The target is the DUF4269 domain-containing protein from Sphingobacterium.

Target sequence: MKIDFRNINYLKLGNTKQRKTHKIITKYQLFEILNDYKPILVGTIPINIDIEESDVDIILQAHNLKKLTQLLLKSFAQFAQFRLSTFNNGALTSNFMLEDTLIEIYATDIDTEKQNGYLHMIKEYEILQARKDSFKMEIIKLKKQGIKTEPAFCKLLNISGDPYVELLNYIVQ

Starting minibinder: RHRSRRRTRHLDVVVPLSDEEFADALAEVREAVRAVRKDEQLRIEIVPSDDGVDLDAYERLMFPVREILR

A model of the two together, with the target as the first chain:
Amino acid sequence: MKIDFRNINYLKLGNTKQRKTHKIITKYQLFEILNDYKPILVGTIPINIDIEESDVDIILQAHNLKKLTQLLLKSFAQFAQFRLSTFNNGALTSNFMLEDTLIEIYATDIDTEKQNGYLHMIKEYEILQARKDSFKMEIIKLKKQGIKTEPAFCKLLNISGDPYVELLNYIVQ
Amino acid sequence: RHRSRRRTRHLDVVVPLSDEEFADALAEVREAVRAVRKDEQLRIEIVPSDDGVDLDAYERLMFPVREILR
Repeated sequence: MKIDFRNINYLKLGNTKQRKTHKIITKYQLFEILNDYKPILVGTIPINIDIEESDVDIILQAHNLKKLTQLLLKSFAQFAQFRLSTFNNGALTSNFMLEDTLIEIYATDIDTEKQNGYLHMIKEYEILQARKDSFKMEIIKLKKQGIKTEPAFCKLLNISGDPYVELLNYIVQ
Repeated sequence: RHRSRRRTRHLDVVVPLSDEEFADALAEVREAVRAVRKDEQLRIEIVPSDDGVDLDAYERLMFPVREILR
């Protein structure tokens, strides 16, 4: 069974964090508010390698970042821990807390299905589908020790070099 | 989302409450741009003042900051 990660329906029947994430996104209408920006939920929660600390990560495509900034402020500035950041590479991020859940929104002008956040998640999902559950458990163990996701995959797969680049080159058999 | 191993230099800018603070904030951003190394990323985070979130002040600051970063 293949998951369509472009919507959040698959979260409803998932683990505890996946179901909670679905409820939060739905209650606060995040995908409806962000509809014009091709939102995709990415990270570890969609692929069931989440840990207690896992945040909710949503990536966007936006060509008019001034307009997106106005939407983010109007929609989310009232929430706890609201922050808005910009990077010298042109990316825009917003962070805030919904109930006890930390949300991060990351926007560039790149199609969300071509952004690294999506590509890493899809590659990681493919690897998890091709491997035994013991592999998934080892990934989670490394992540609980503080190792980030892409480095954890590369460690178990014996991939040398920059994990954020080299994992994308890995061929899943 | 942390998809890079490049070191990120982080500058917090508190939403300014006066025109003088606004000018000072932009000067600080310009200095950070001059100081950032070629192997680093620069993240400018807009932090609300203790008085709460002023949407107009956020927006007023974000556009010039983004222009400096271009």

The structures and binding outcomes described here were all predicted by computation, not measured.

## Trial 1: R43Q

R43Q, in the binder's second strand, left predicted binding about the same and was not kept. The arginine had lain against the target's S85 and F87 and hydrogen-bonded to S85 and N95. Glutamine preserved all of this except the bond to N95, which suggested that neither that bond nor the positive charge was essential.

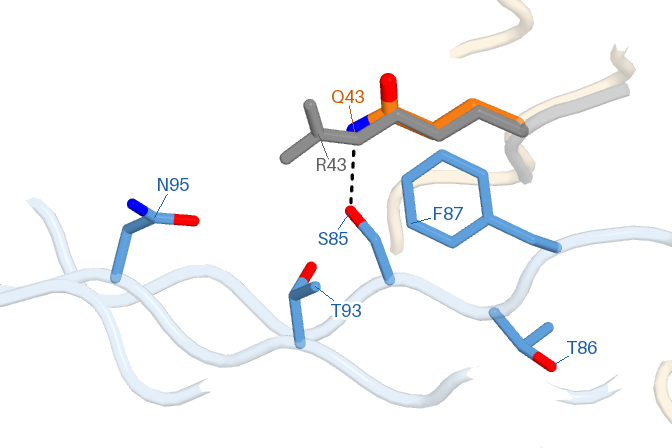
R43Q beside target S85, F87 and N95, with the old side chain in gray, the new one in orange and the target's residues in blue. In every panel, a dashed line is a polar contact in that particular model; the text counts only contacts that most of the models share.

## Trial 2: R43Y+E59N

With R43Y+E59N, in the second strand and second helix respectively, predicted affinity fell sharply, and both were dropped. In the parent sequence, R43 had hydrogen-bonded to target S85 and N95, and E59 to target Q70. The mutant could not be placed reliably on the target, so there were no new contacts to interpret, and neither mutation could be blamed alone.

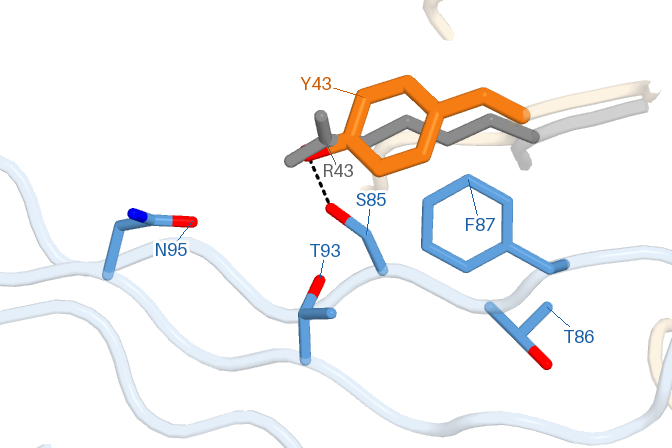
R43Y, shown with target S85, F87 and N95.

## Trial 3: R1Q

The mutation R1Q, at the tip of the N-terminal loop, came out level in the prediction and was set aside. Arginine had touched target D57, whereas glutamine lay against target G117 and hydrogen-bonded to its backbone. Binder H2 gained a hydrogen bond to target E104, while binder R5 left target Y164. The loop seemed to exchange one set of contacts for another of similar worth.

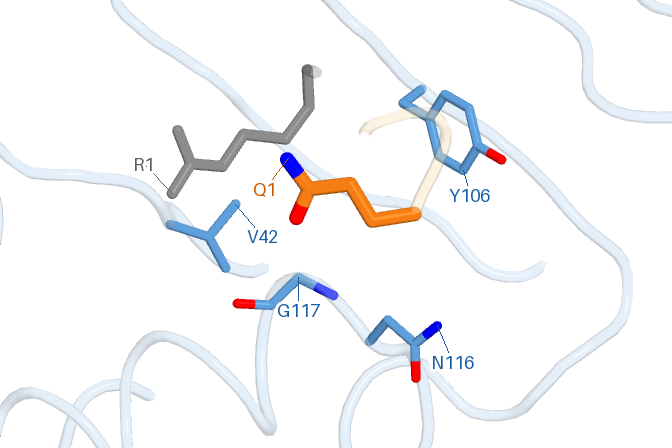
R1Q near target Y106, N116 and G117, with the old binder superposed on the new pose.

## Trial 4: R43H

R43H was predicted to diminish binding, so the strand kept its arginine. Histidine held on to target S85 and F87 but lost N95, just as glutamine had, and binder R66 no longer rested against target T86. The contacts at position 43 therefore did not explain the difference; perhaps a flexible side chain suited this surface better than a ring.

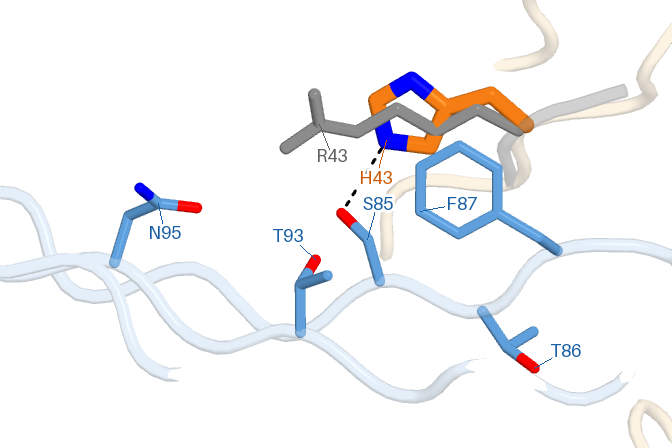
R43H next to target S85, F87 and N95.

## Trial 5: L42K

L42K, in the second strand, came out far behind in the prediction and was discarded. Lysine retained the leucine's contact with target N88, including the hydrogen bonds made through its backbone, but the binder shifted and its P48 lost touch with target R83. A hydrophobic side chain here may have helped seat the strand in a way that a charged one could not.

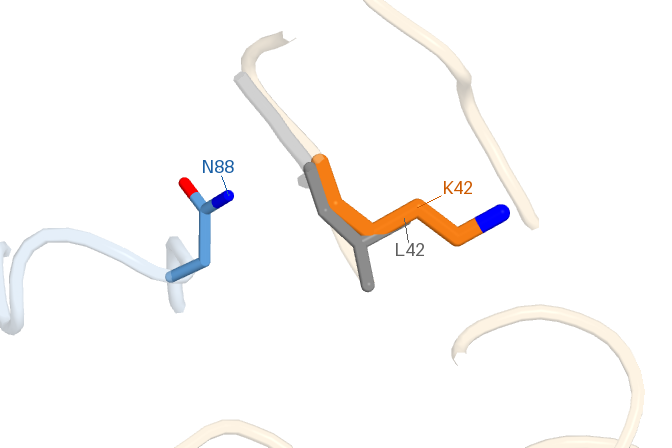
L42K alongside target N88.

## Trial 6: E59F

The design carrying E59F in the second helix was predicted to bind worse, and the parent sequence stood. Phenylalanine gave up the glutamate's hydrogen bond to target Q70 and spread across K66, Q70 and L73 on the target helix. Binder M62 reached target L92 and binder F63 met target K66 and T69, while binder P48 left target R83. The broader contact apparently did not compensate for placing a bulky ring on a partly polar surface.

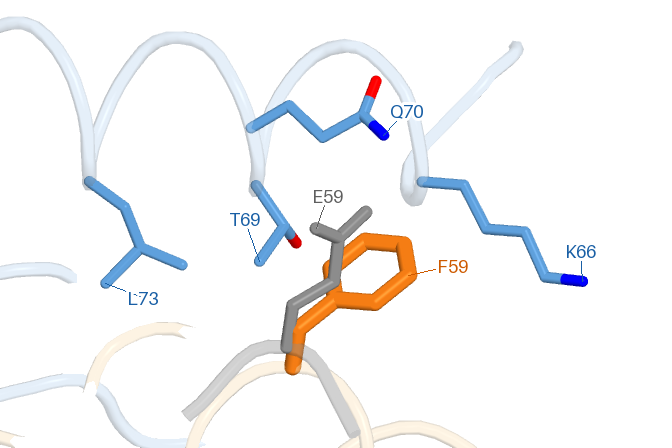
E59F facing target K66, Q70 and L73.

## Trial 7: V47S

V47S, at the end of the second strand, was predicted to boost binding and entered the parent sequence. Valine had leaned on target R83; serine only grazed it, and binder P48 lost its contact with R83 too. These losses did not explain the gain, though a small polar residue may have been more comfortable beside a charged side chain.

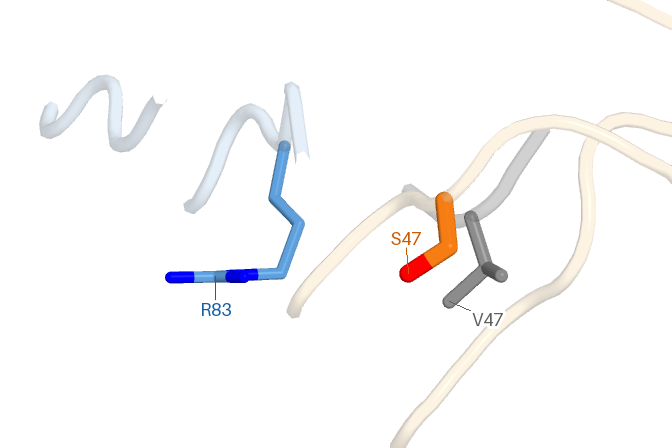
V47S beside target R83.

## Trial 8: E59W

Predicted affinity fell with E59W, which was not retained. From the second helix, tryptophan covered target K66, T69 and Q70 without reproducing the glutamate's hydrogen bond to Q70, and binder Y58 gained a hydrogen bond to the backbone of target F82. Together with the phenylalanine result, this suggested that an acidic side chain suited the neighborhood of target K66 and Q70 better than an aromatic one.

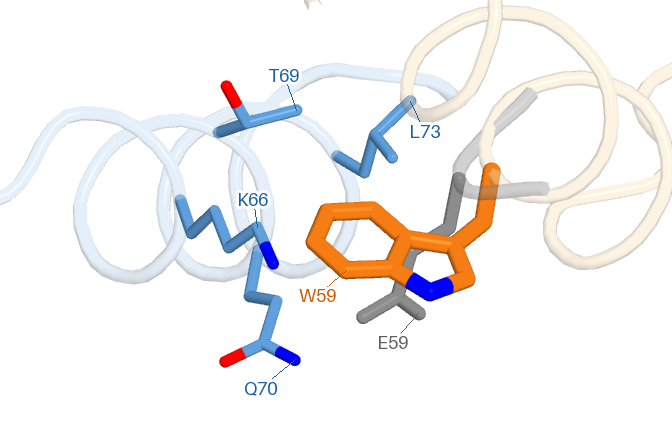
E59W facing target K66, T69 and Q70.

## Trial 9: R5Y+L69E

R5Y+L69E, which altered the N-terminal loop and the end of the second helix, was predicted to bind far worse and was dropped. Binder position 5 moved from target Y164 to D162 and P163. Binder L69 had rested on target T86 and N88, but glutamate merely skimmed N88, N89 and G90.

Binder Q41 and V65 picked up target F87 and T86, respectively, while binder R43 lost its bond to target N95 and binder R66 left T86. Replacing a hydrophobic contact with a charge at position 69 was a plausible cause, but neither mutation was tested alone.

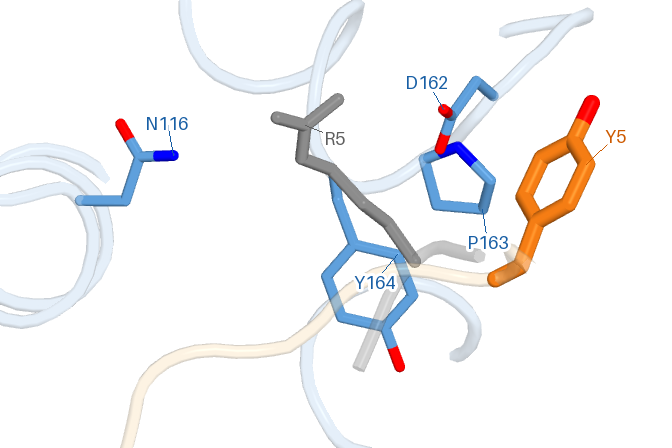
R5Y near target D162, P163 and Y164.

## Trial 10: I46L

I46L made no appreciable difference to predicted binding, and the second strand kept its isoleucine. Both residues formed the same main-chain hydrogen bond with target L84, as expected for strand pairing, which does not directly involve the side chain. The salt bridge between binder E45 and target R83 disappeared at no evident cost.

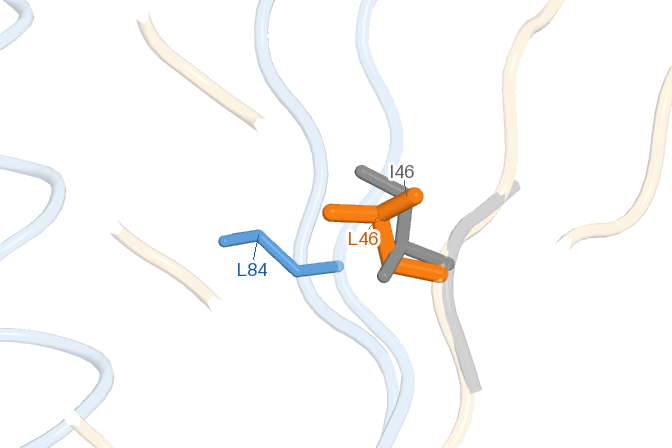
I46L opposite target L84.

## Trial 11: R66M

Predicted affinity rose with R66M, in the second helix, and it joined V47S in the parent sequence. Arginine had contacted target L65 and T86, whereas methionine settled against L65 and L92. A flexible, nonpolar side chain was probably a better match for these leucines.

Elsewhere, binder Y58 gained a hydrogen bond to the backbone of target L84, and binder F63 met target T69. The improvement came even though binder E59 lost its hydrogen bond to target Q70, binder M62 left target T86, and binder R3 approached the similarly charged target K148.

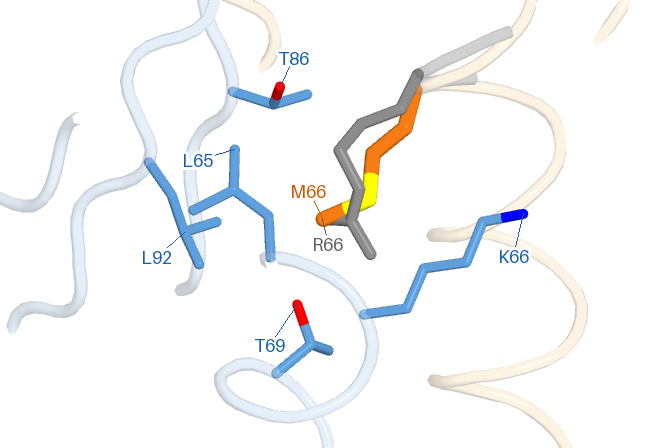
R66M among target L65, T86 and L92.

## Trial 12: Q41L+I44V

Q41L+I44V, both in the second strand, tied approximately with the parent sequence in the prediction, and the pair was not adopted. Glutamine had only brushed target F87, N88 and N89, while leucine made fuller contact with N89. Valine preserved the isoleucine's main-chain hydrogen bond with target T86. Binder M62 and M66 both gained T86 but lost target T69 and L92, respectively, so small gains and losses may have canceled.

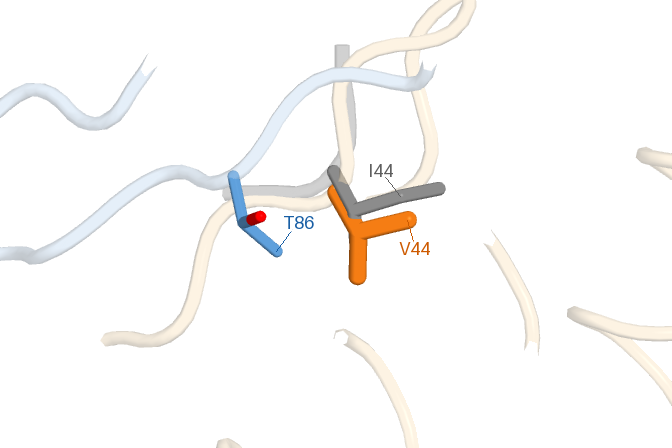
I44V opposite target T86.

## Trial 13: R3Y+Q41L

R3Y+Q41L came out ahead in the prediction, and both were carried forward. In the N-terminal loop, R3 had touched target Y164 and K148, placing positive charges close together; tyrosine lay instead against target F87 and Y106. On the strand, leucine replaced the glutamine's glancing contacts with closer ones to F87 and N89. Binder H2 also hydrogen-bonded to target D57 and binder M62 regained target T86, while binder R5 left target D162.

Relief of charge repulsion and a shared hydrophobic patch around F87 could both have helped. Q41L had brought no gain alongside I44V, which hinted at a role for the tyrosine, but neither mutation was isolated.

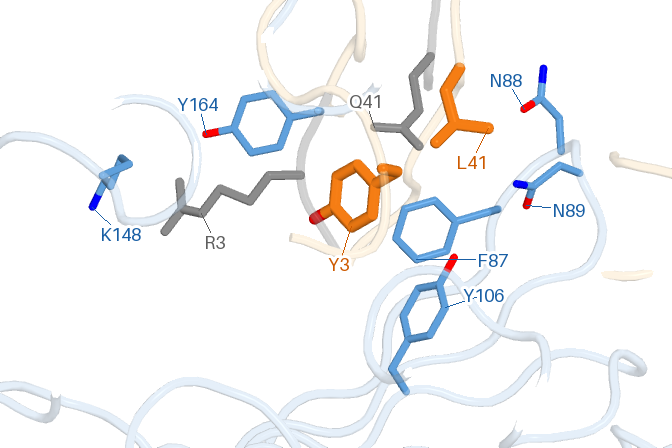
R3Y+Q41L with target F87, N89, Y106, K148 and Y164.

## Trial 14: V36T

Predicted affinity held steady with V36T, in a binder loop, and the parent sequence stayed as it was. Valine and the similarly shaped threonine each made only marginal contact with target N88, so the position seemed peripheral. A new hydrogen bond from the backbone of binder E40 to N88 brought no clear benefit.

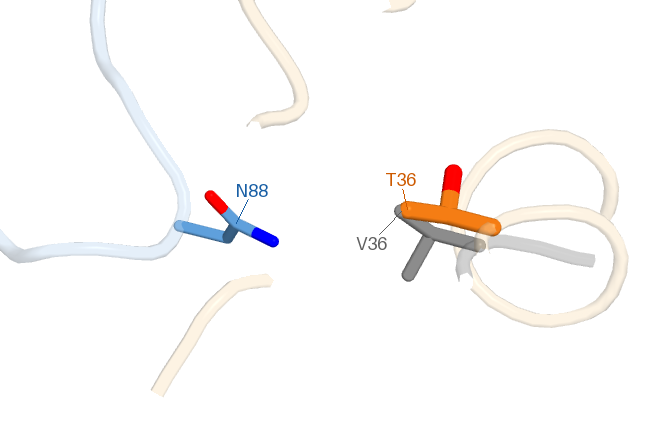
V36T near target N88.

## Trial 15: L41Y

L41Y was predicted to diminish binding, so leucine stayed in the strand. Tyrosine kept the contact with target N89 but lost F87. The binder helix was affected as well: Y58 lost its hydrogen bond to target L84, M62 left target T69, and E59 rested on target L73 in place of Q70. The larger ring may have fitted poorly beside F87 and disturbed the seating of the helix.

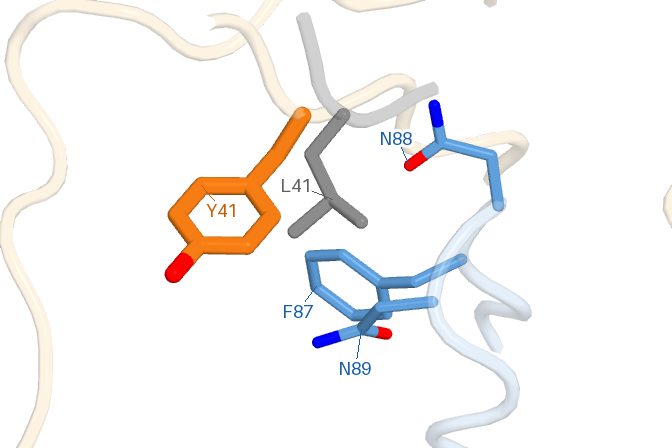
L41Y beside target F87, N88 and N89.

## Trial 16: L55R

With L55R, in the second helix, predicted binding was essentially unchanged, and the mutation was not kept. Arginine maintained the leucine's contact with target L73 and extended to K74. Its aliphatic stem probably stood in for leucine, while the added contact with another positive residue offered no net advantage.

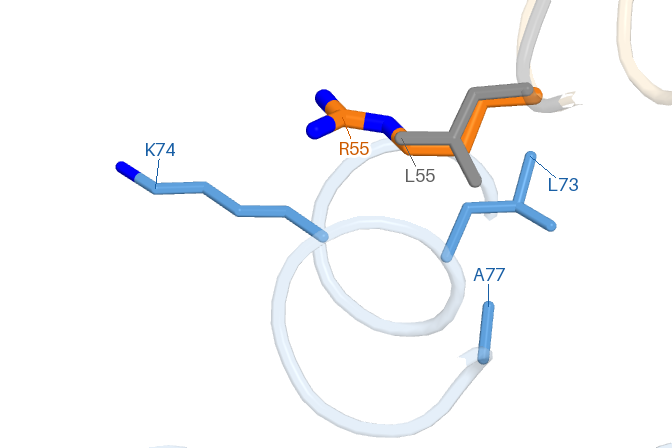
L55R near target L73, K74 and A77.

## Trial 17: E45I+Y58H

E45I+Y58H, in the second strand and second helix respectively, came out about even in the prediction and was not adopted. Isoleucine still touched target R83 but lacked the glutamate's salt bridge to it and hydrogen bond to target S85. Histidine kept the tyrosine's contacts with target L73 and F82 while losing those with L84.

Binder P48 and M66 gained target F82 and T86, respectively, and binder R43 drew near the positive charge of R83. Either the lost interactions mattered little or the new packing offset them.

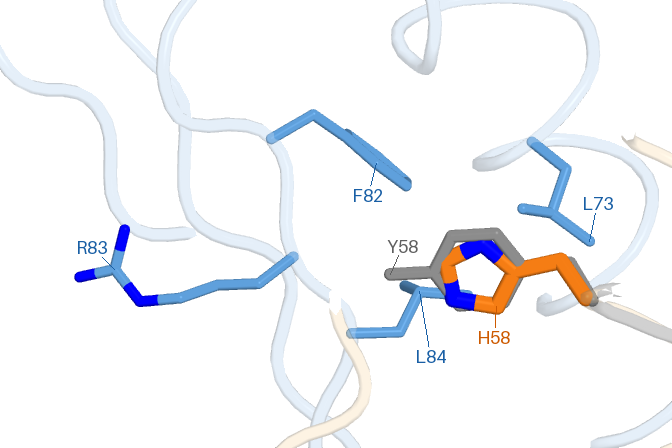
Y58H among target L73, F82 and L84.

## The final design and what the target favors

The best design came from trial 13. It carried R3Y+Q41L+V47S+R66M and was predicted to bind far better than the starting minibinder, with a confidently modeled interface.

Final sequence: RHYSRRRTRHLDVVVPLSDEEFADALAEVREAVRAVRKDELLRIEISPSDDGVDLDAYERLMFPVMEILR

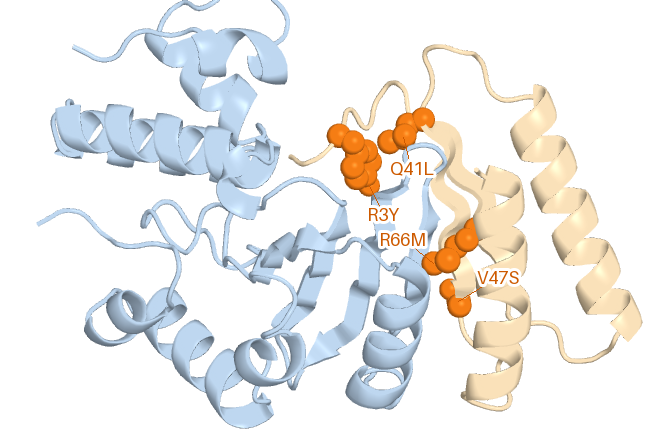
The whole final complex, with the target in pale blue, the binder in pale orange and the side chains that differ from the start as orange spheres.

The predictions favored a binder that paired a strand with the target's own and laid a helix beside it. The backbones of binder L42, I44 and I46 bonded to target N88, T86 and L84, and conservative replacements at 44 and 46 preserved that pairing. Along the helix, binder Y58, M62, M66 and L69 covered a surface including target L65, L73, F82, L84, T86 and L92, with nonpolar methionine preferred to arginine at 66.

Around target F87, the favored combination was an aromatic residue at binder position 3 and leucine at 41. Polar side chains had their places too: flexible arginine or glutamine at 43, a small serine at 47 near target R83, and glutamate at 59 facing target Q70. Binder positions 1, 36 and 55 tolerated the replacements tried, as did 45 and 58 when changed together.

The predictions argued against lysine in place of binder L42, and against the rings tried at 41, 43 and 59, even where they enlarged the contact. A negative charge at binder position 69 was also suspect, although it was only tested as part of a pair.